# Interface mutations in a minibinder against a PqqD family protein

Target, a PqqD family protein from Carnobacterium maltaromaticum: MDKKLFYIEGKKRLTLLREQNFYICFDPIKLEYFHINVTGAYILYLVSKKCKLDTIVNIFIDEYKIEKNECREIVLSFLDNFPLKNIIYHNLIDNDIYLELPPFK

Starting binder, a minibinder of 75 residues: NNHPGSKRVVITRLRMLAMLRKKRIEYGGNPETKSIIEEMIAALENYDPLGFQSAWHKFAERHPKEALRTLLDLQ

Predicted complex (target, then binder):
Amino acid sequence: MDKKLFYIEGKKRLTLLREQNFYICFDPIKLEYFHINVTGAYILYLVSKKCKLDTIVNIFIDEYKIEKNECREIVLSFLDNFPLKNIIYHNLIDNDIYLELPPFK
Amino acid sequence: NNHPGSKRVVITRLRMLAMLRKKRIEYGGNPETKSIIEEMIAALENYDPLGFQSAWHKFAERHPKEALRTLLDLQ
């Protein structure tokens, strides 16, 4: 993925900025930022493009040659552990991903 | 390297203020950007997190590489 900058539009705009081999995502309220590796940012990019979970998993199978069930768990585990998942909550509902995740706190 | 992941970095208010005061000097020749930096500084001085968020988004939209550099220099 070559995107230097992308957004996830929702209740708030989440901005991802690329530095060489990782992305930065900044929370200006808490004064925290997160290094997100290229693989994690790729999942977020596909969420921003309104890709359904099955589409994201199929892209990852093709790109990384990983077994389907393992790929699905990798994607869901990343999104469940993403610190700003509550900001992208509506995107995850719209993409039919939210019900596949543990309940948000 | 195939596993997606993230890592948190926390910034103190005082370190952000010090960095933005330096950036204000660097942008002395750019009145529009200098004004945005001054909005960020004032918001932090007045403990106004929503004001800071608004000004930060203006700064990052106009200067995404400088916004990124600002955060990395605070690491």
């Amino acid at each position: 993925m070559d995107k230097k900058l992308f957004y996830i539009e929702g209740k708030k705009r989440l901005t991802l900025l690329r530095e060489q081999n990782f992305y930065i995502c900044f929370d200006p309220i808490k004064l925290e930022y997160f290094h997100i590796n290229v693989t994690g940012a790729y999942i977020l990019y596909l969420v921003s493009k309104k890709c359904k979970l099955d589409t994201i998993v199929n892209i990852f199978i093709d790109e990384y040659k990983i077994e389907k069930n393992e790929c699905r768990e990798i994607v869901l585990s990343f999104l469940d552990n993403f610190p700003l998942k509550n900001i992208i909550y509506h995107n995850l509902i719209d993409n039919d991903i939210y019900l596949e995740l543990p309940p948000f706190k | 390297n195939n596993h997606p992941g993230s890592k948190r970095v926390v910034i103190t208010r005082l370190r952000m203020l010090a960095m933005l005061r330096k950036k204000r000097i660097e942008y002395g020749g750019n009145p529009e950007t200098k004004s945005i930096i001054e909005e960020m500084i004032a918001a932090l001085e007045n403990y106004d997190p929503l004001g800071f968020q608004s000004a930060w988004h203006k700064f990052a939209e106009r200067h995404p590489k400088e916004a990124l550099r600002t955060l990395l220099d605070l690491q």

The site centres on a target strand running from Leu31 to His35. In the starting model, binder Lys7, Val9 and Ile11 pair with it through backbone hydrogen bonds to target His35, Tyr33 and Leu31, respectively. The binder's third helix covers target Phe26, Pro28 and Ile29, its fourth helix reaches target Glu19, Ile24 and Tyr33, and its N-terminal loop lies by target Asn37 and Thr39.

All structures, and all judgments of how a mutation affects binding, are computed rather than measured. Each candidate is made from and compared with the parent, the best design up to that point.

## The termini and the first helix

With isoleucine in place of Gln75, the binder may well hold the target less avidly, according to the prediction. The C-terminal glutamine hydrogen-bonds to target Tyr33 and His35, whereas isoleucine only grazes Tyr33. A hydrocarbon side chain cannot replace the bonds of an amide, which plausibly accounts for the loss. The starting design remains the parent.

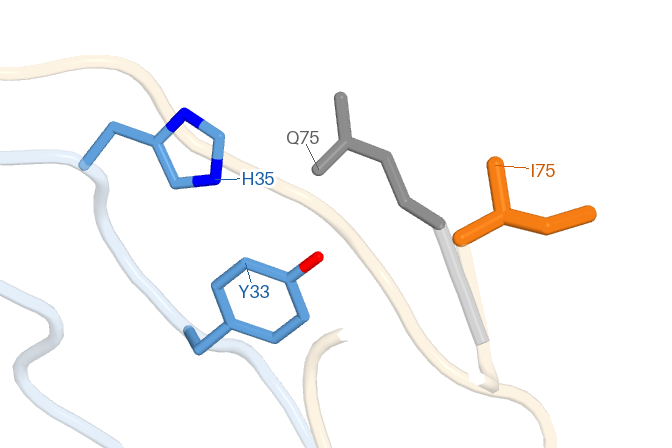
Isoleucine (new side chain, orange) in place of binder Gln75 (old side chain, gray), with target Tyr33 and His35 in blue. In every panel, a dashed line is a polar contact in that particular model; the text counts only contacts that most of the models share.

For tyrosine in place of Arg13, the computed call is that binding is down. Either side chain at this first-helix position makes only marginal contact with target Leu31. Elsewhere, binder Met16 gains contact with target Phe26 and binder Gln75 loses its hydrogen bond to target Tyr33. These changes do not clearly explain the result, and the candidate is dropped.

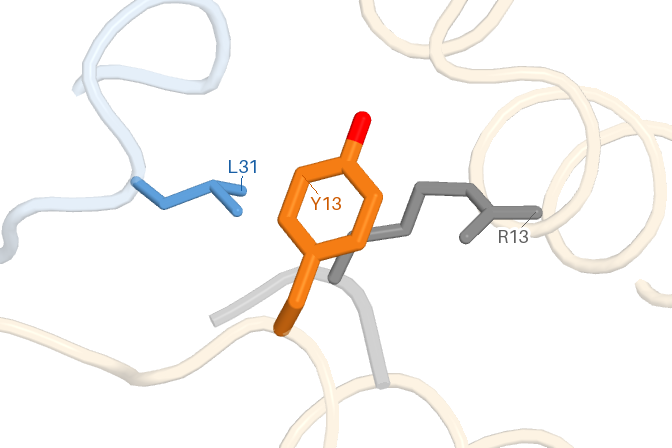
Tyrosine in place of binder Arg13, near target Leu31.

If arginine is put in place of Lys7, binding is expected to stay about level. The loop keeps its backbone hydrogen bond with target His35, and arginine adds a hydrogen bond and packing against that residue. Binder Gln75 meanwhile loses its bond to target Tyr33, which may offset the gain. The parent keeps its lysine.

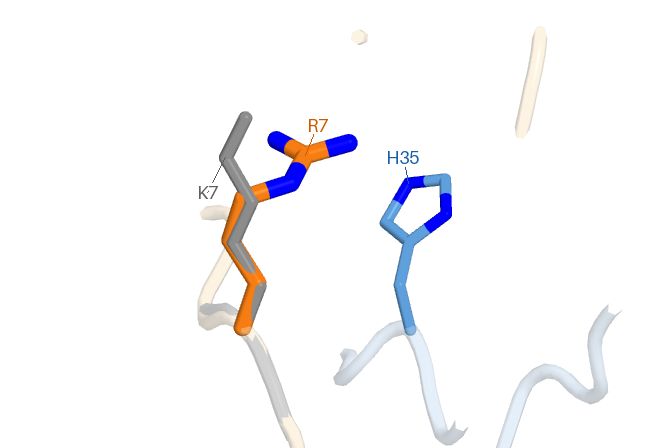
Arginine in place of binder Lys7, beside target His35.

## The paired strand

Phenylalanine in place of Pro4, together with methionine in place of Ile11, is annotated as sharply reducing predicted affinity. In the parent, Pro4 rests on target Thr39, Ile43, Ile74 and Phe78, while Ile11 pairs with the backbone of target Leu31 and lies against Leu31 and Tyr33. The candidate cannot be placed reliably on the target. A bulkier ring in the loop or a more flexible side chain in the strand could be responsible, and neither is retained.

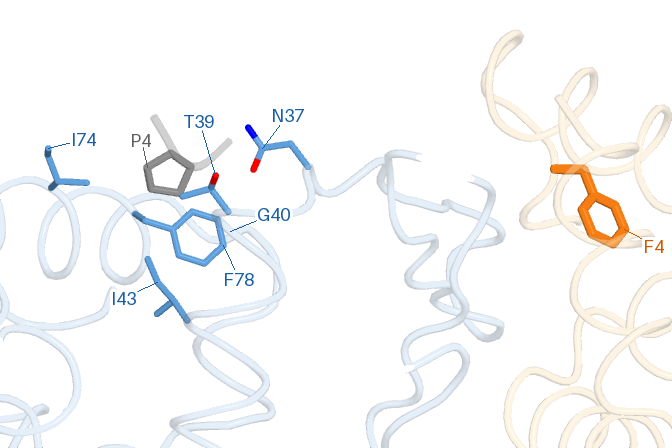
Phenylalanine in place of binder Pro4, overlaid on the parent's pose, with target Thr39, Ile43, Ile74 and Phe78.

With threonine in place of Ser6 and proline in place of Ile11, the binder is predicted to bind far less avidly. Ser6 only skims target His35, Ile36 and Pro83, whereas Ile11 takes part in the strand pairing. No dependable complex emerges. Proline lacks an amide hydrogen and fits poorly in strands, making it the likelier cause, although its effect is not isolated. The parent stands.

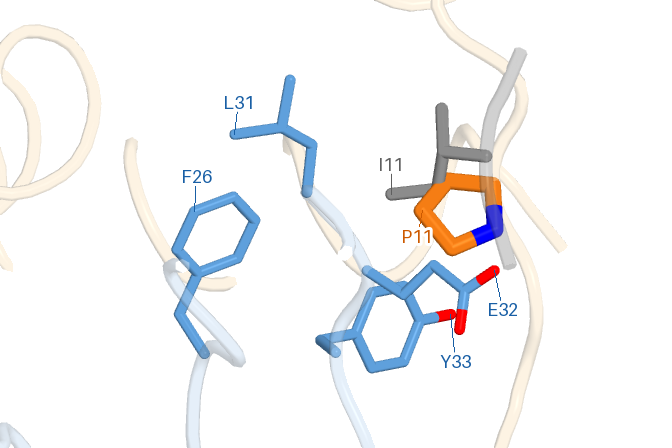
Proline in place of binder Ile11, with target Phe26, Leu31, Glu32 and Tyr33.

The call for tryptophan in place of Ile11 and leucine in place of Pro64 is that modelled binding is steeply down. Pro64, in the fourth helix, has little contact with target Leu17, while Ile11 sits against target Leu31 and Tyr33, where an indole ring may be too large. The candidate has no trustworthy pose in which to check that idea, and it is set aside.

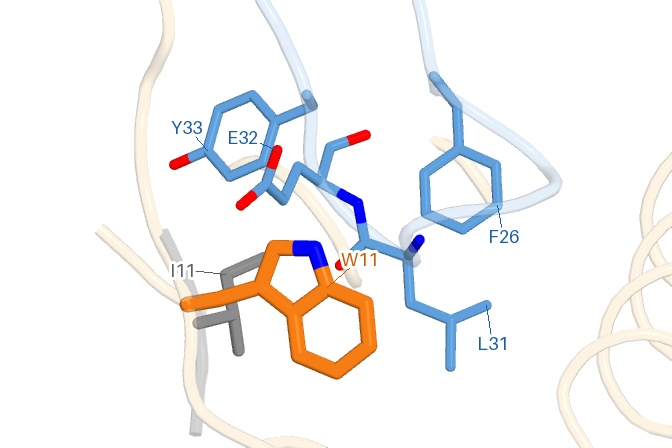
Tryptophan in place of binder Ile11, with target Phe26, Leu31, Glu32 and Tyr33.

## The second helix and the approach to the strand

If proline is introduced in place of Leu44, binding is predicted to rise. This second-helix leucine only brushes target Leu31, and proline makes no persistent target contact. Elsewhere, binder Gln53 and His57 gain hydrogen bonds to the backbone of target Lys11 and Lys12, respectively, and binder Pro4 meets target Asn81. Contacts are lost between binder Pro49 and target Ile29 and between binder Phe52 and target Phe26, as is the bond from binder Gln75 to target Tyr33.

Proline tends to distort helices, so it may act indirectly, changing how the third helix is presented. This candidate becomes the parent.

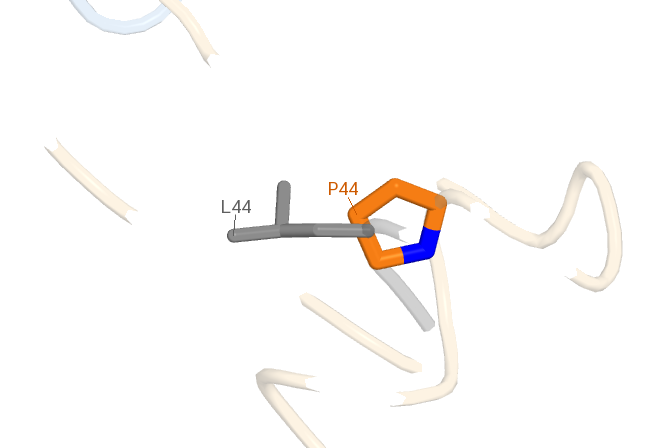
Proline in place of binder Leu44, with the old binder overlaid on the new pose and no target residue near enough to draw.

On this parent, arginine in place of Lys7 receives a computed annotation of affinity-reducing. Lys7 now makes only glancing contact with target Tyr33 and Phe34. Arginine restores backbone pairing with target His35 and adds a hydrogen bond and packing there, while binder Arg8 gains contact with target Phe34. However, the recently acquired contacts with target Lys11, Lys12 and Asn81 disappear. In this background the local gain appears to cost more elsewhere, and the mutation is not kept.

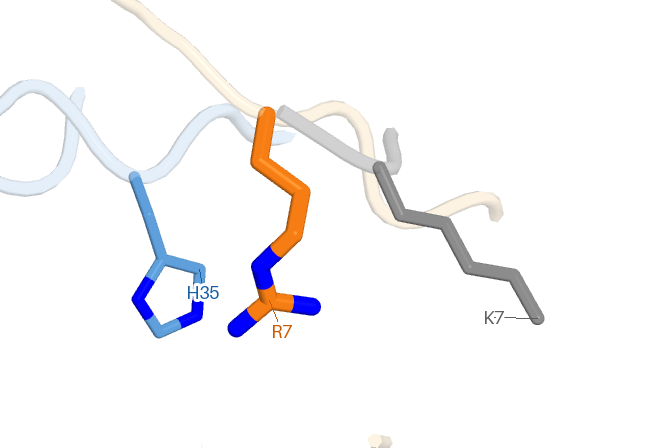
Arginine in place of binder Lys7 beside target His35, with the old binder overlaid on the new pose.

## The helical face and the neighbouring strand

With alanine in place of both Glu61 and Leu68, the binder is expected to hold the target much less avidly. In the parent, third-helix Glu61 lies against target Leu5 and Tyr7 and hydrogen-bonds to Tyr7, while fourth-helix Leu68 covers target Leu17, Glu19 and Ile24. The candidate yields no reliable arrangement. Shortening both side chains probably removes too much contact surface, but their shares cannot be separated. Both mutations are discarded.

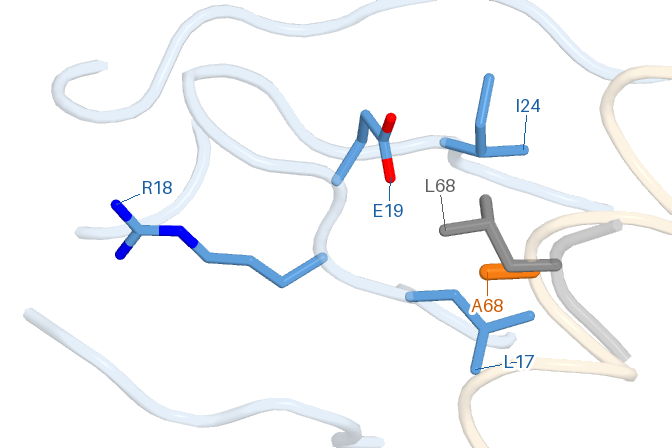
Alanine in place of binder Leu68, overlaid on the parent's pose, with target Leu17, Arg18, Glu19 and Ile24.

For glutamate in place of Val10, the prediction has binding far down. Valine, in the binder's strand, rests against target Glu32, whereas glutamate finds no lasting partner. The binder shifts, losing the backbone bond from its Ile11 to target Leu31 and the bond from its Gln53 to target Lys11, while its N-terminal loop settles on target Thr39 and Ile74. Repulsion from target Glu32 and the loss of a strand-favoring, beta-branched residue are both plausible causes. Val10 stays.

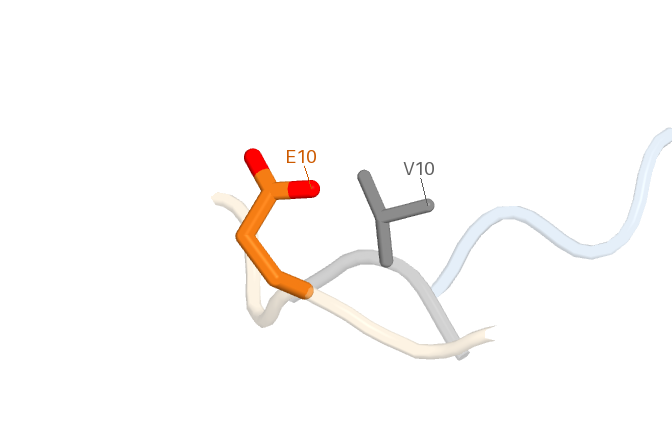
Glutamate in place of binder Val10, with the old binder overlaid on the new pose and no target residue near enough to draw.

If the binder carries leucine in place of His3 and aspartate in place of His57, computed binding stays roughly flat. His3 scarcely reaches target Asn37, whereas leucine makes a backbone hydrogen bond to it and contacts target Ile74. In the third helix, His57 lies against target Tyr7 and Lys12 and hydrogen-bonds with Tyr7, Thr15 and the Lys12 backbone. Aspartate exchanges all this for a salt bridge with Lys12.

The pose moves, adding loop contacts with target Thr39 and Ile43 while losing others, including the bond from binder Gln53 to target Lys11. Gains and losses may cancel, and the parent is unchanged.

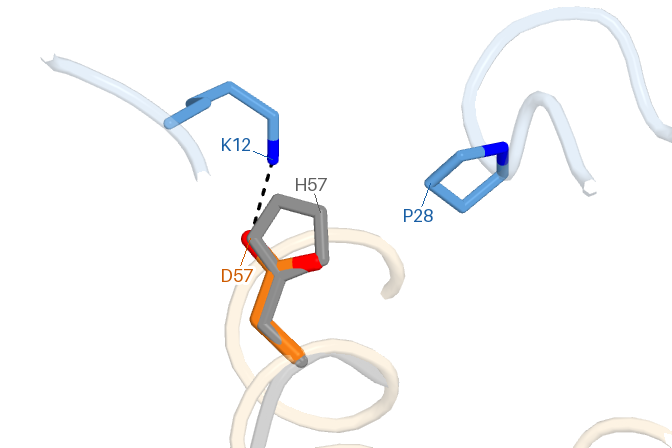
Aspartate in place of binder His57, with target Lys12 and Pro28 and the old binder overlaid on the new pose.

Alanine in place of Trp56 is annotated as strongly affinity-reducing in the model. This third-helix tryptophan lies against target Phe26 and Pro28 and hydrogen-bonds to target Thr15. Without it, no credible bound pose is found. A methyl group offers neither the broad surface nor the hydrogen-bond donor of an indole, and because the mutation is made alone, it points to Trp56 as an anchor. The tryptophan is retained.

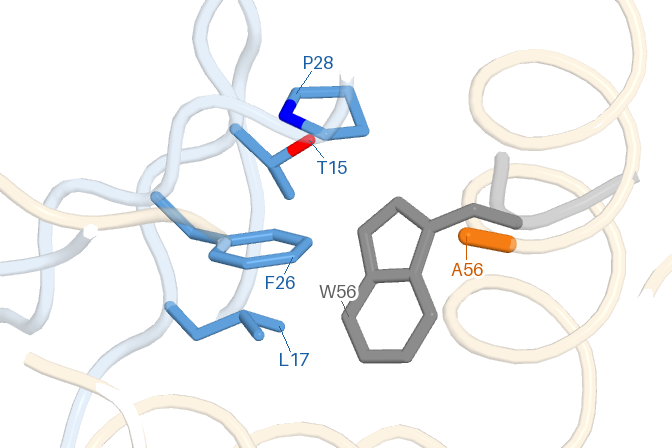
Alanine in place of binder Trp56, overlaid on the parent's pose, with target Thr15, Leu17, Phe26 and Pro28.

With tyrosine in place of His57 and histidine in place of Leu68, the modelled binder may well bind far less avidly. Tyrosine rests on target Pro28 and gives up the hydrogen bonds of His57. Histidine at position 68 still meets target Leu17 and Glu19 but no longer Ile24. The binder moves, gaining loop contacts with target Thr39 and Ile43, while its Gln53 and Trp56 lose their bonds to target Lys11 and Thr15. Either the larger ring at 57 or the added polarity at 68 could contribute, and the candidate is rejected.

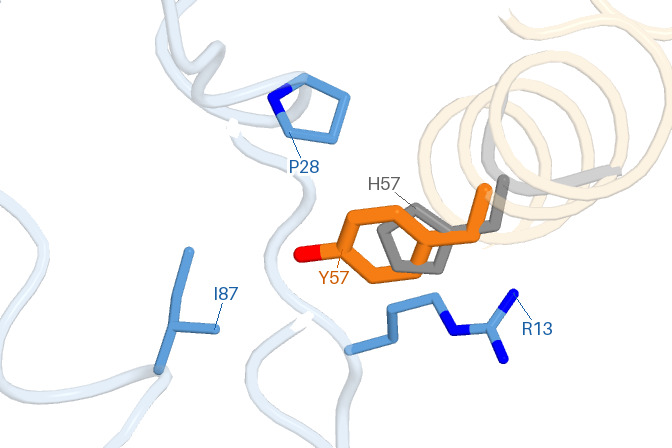
Tyrosine in place of binder His57, with target Arg13, Pro28 and Ile87 and the old binder overlaid on the new pose.

The call for glutamate in place of Lys65 and valine in place of Leu68 is that predicted binding is up. Lys65 has no stable target partner, whereas glutamate forms a salt bridge with target Lys4. The smaller valine releases target Ile24 but keeps Leu17 and Glu19, and binder Ala67 and Leu72 gain contacts with target Leu17 and Glu19, respectively. Complementary charge and closer seating of the fourth helix may both help, though neither mutation is tested alone. Both pass into the new parent.

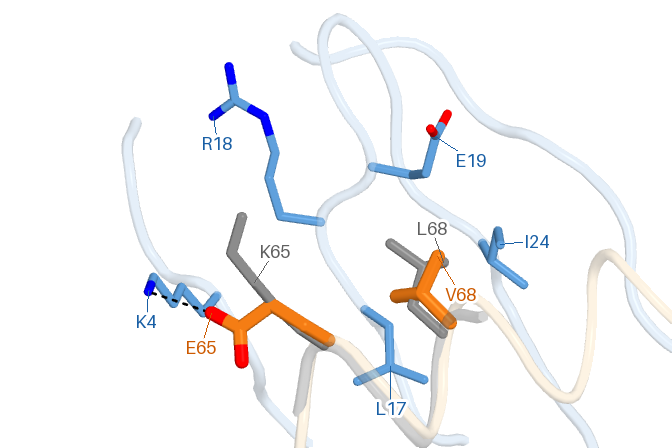
Glutamate in place of binder Lys65 and valine in place of binder Leu68, with target Lys4, Leu17, Glu19 and Ile24.

If proline is put in place of Ile11 and phenylalanine in place of His57, binding is expected to fall steeply. Proline still contacts target Leu31 and Tyr33 but loses the backbone bond to Leu31, consistent with its missing amide hydrogen. Phenylalanine leaves target Tyr7 and Lys12 for Arg13 and Pro28, and its ring cannot hydrogen-bond to the Lys12 backbone. Binder Gln53 and Trp56 also lose their hydrogen bonds. New loop contacts with target Asn37 and Thr39 apparently do not compensate, and the parent stands.

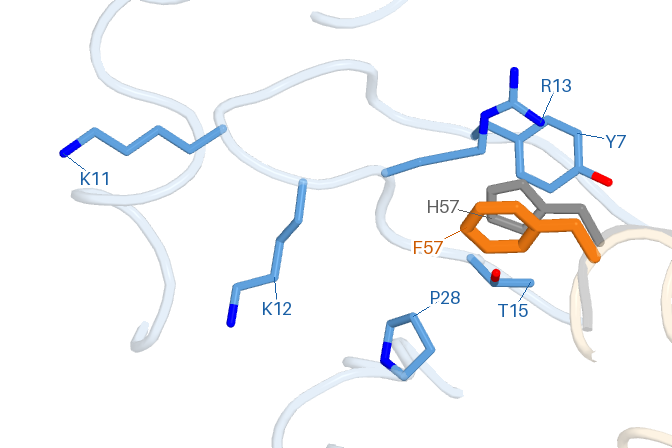
Phenylalanine in place of binder His57, with target Tyr7, Lys12, Arg13 and Pro28.

Isoleucine in place of Val68, with phenylalanine in place of Leu71, is annotated as greatly lowering computed affinity. Position 68 moves from target Leu17 and Glu19 to Thr15, Leu17 and Ile24, and makes a backbone bond to target Tyr33. Phenylalanine preserves the contacts of Leu71 with target Phe26 and Tyr33. The binder is displaced, however: its fourth helix gains contacts with target Leu5 and Leu17, but its Ile11 loses packing with target Leu31, and its Gln53 and Trp56 lose their hydrogen bonds. The combined bulk may force this rearrangement. Neither mutation is kept.

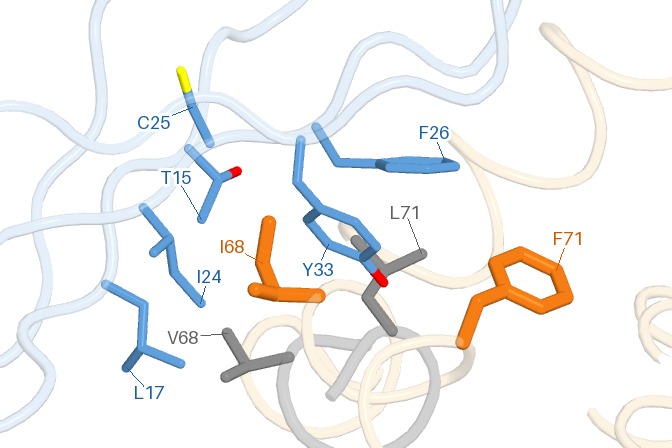
Isoleucine in place of binder Val68 and phenylalanine in place of binder Leu71, with target Thr15, Leu17, Ile24, Phe26 and Tyr33 and the old binder overlaid on the new pose.

## The N-terminal loop and the central patch

With glutamate in place of Asn1 and phenylalanine in place of Arg8, the binder is predicted to bind much less avidly. Asn1 hardly meets target Ile74, but Arg8, just ahead of the strand, lies against target Glu32 and forms a salt bridge with it. The candidate has no well-defined pose. Loss of the charge pair is a reasonable explanation, although an effect of the terminal glutamate cannot be excluded. The parent is retained.

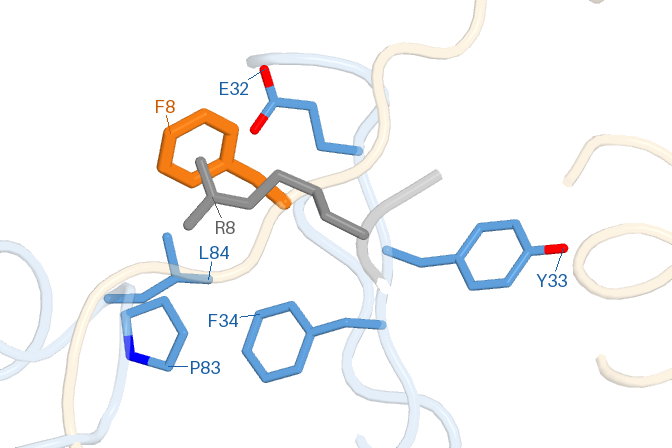
Phenylalanine in place of binder Arg8, overlaid on the parent's pose, with target Glu32, Tyr33, Phe34, Pro83 and Leu84.

For arginine in place of Lys7 and leucine in place of Pro44, the computed call is that binding is up. Arginine, like the lysine before it, only grazes target Tyr33 and Phe34, and the restored leucine just brushes target Leu31. Binder Pro49 and Phe52 recover their contacts with target Ile29 and Phe26, respectively, while binder Met16 leaves target Leu31.

The hydrogen bonds to target Lys11 and Lys12 that arrived with proline persist without it, so the gain may come from holding both sets of third-helix contacts at once. Neither mutation can be credited separately, and both are carried forward.

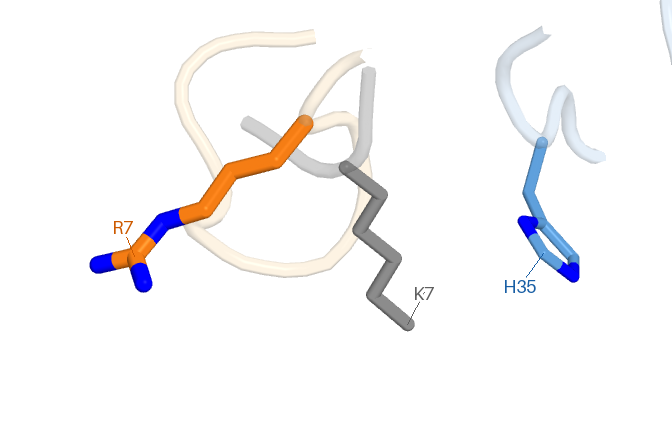
Arginine in place of binder Lys7, shown with target His35.

If alanine is introduced in place of Ile11 and threonine in place of Trp56, predicted binding drops sharply. In the parent, Ile11 engages target Leu31 and Tyr33, and Trp56 engages target Thr15, Phe26 and Pro28. With both side chains reduced, the binder cannot be positioned with confidence. This agrees with the earlier removal of Trp56 alone and leaves the share of position 11 unresolved. The candidate is dropped.

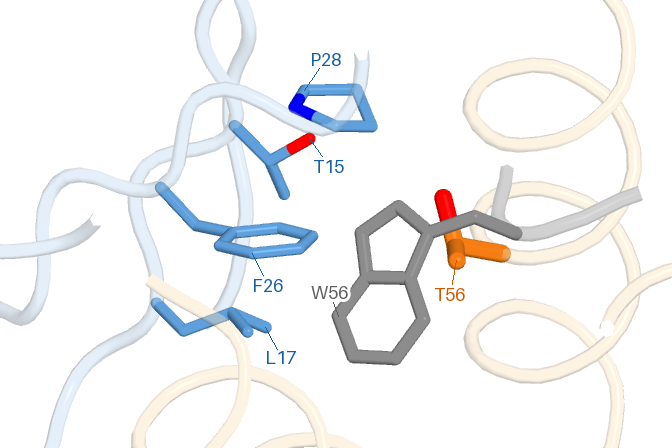
Threonine in place of binder Trp56, overlaid on the parent's pose, with target Thr15, Leu17, Phe26 and Pro28.

## The whole interface

The best design overall: NNHPGSRRVVITRLRMLAMLRKKRIEYGGNPETKSIIEEMIAALENYDPLGFQSAWHKFAERHPEEAVRTLLDLQ

It carries arginine in place of Lys7, glutamate in place of Lys65 and valine in place of Leu68, with position 44 returned to leucine. It is predicted to bind far better than the starting design, and its interface is modelled with confidence.

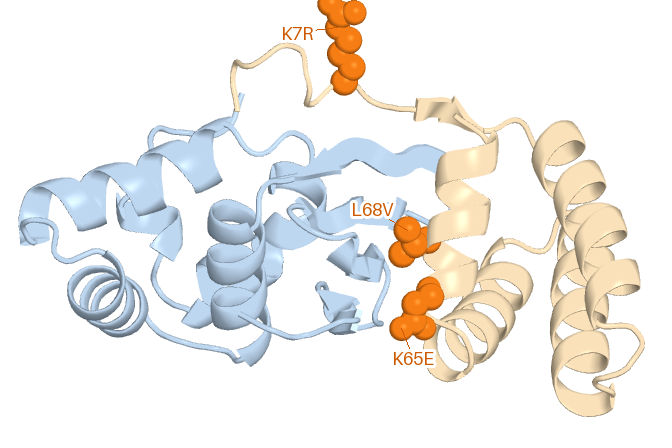
The final complex, with the target in pale blue, the binder in pale orange and side chains that differ from the start as orange spheres.

The predictions favor a binder strand that pairs with target Leu31 and Tyr33 and carries beta-branched hydrophobic residues, here Val9, Val10 and Ile11, preceded by a positive Arg8 facing target Glu32. On the third helix they favor a large aromatic anchor, Trp56, which joins binder Phe52 over target Phe26 and Pro28. Around it, the binder's polar Gln53, His57 and Glu61 supply hydrogen bonds to the backbone of target Lys11 and Lys12 and to target Tyr7. On the fourth helix, the favored combination is an acidic residue at 65, opposite target Lys4, with moderately sized aliphatic residues at 68, 71 and 72.

The changes most clearly disfavored are glutamate at binder position 10 and removal of the Trp56 ring. Replacing Ile11 or Arg8, putting phenylalanine or tyrosine at 57, using alanine or histidine at 68, and enlarging 68 and 71 together also accompany large predicted losses, although that evidence comes from paired mutations. Extra contacts from the N-terminal loop bring no predicted gain when the third helix loses its hydrogen bonds. Peripheral positions such as 7 and 44 appear to depend on the rest of the sequence, and the predictions favor choices there that keep the strand and helices seated together.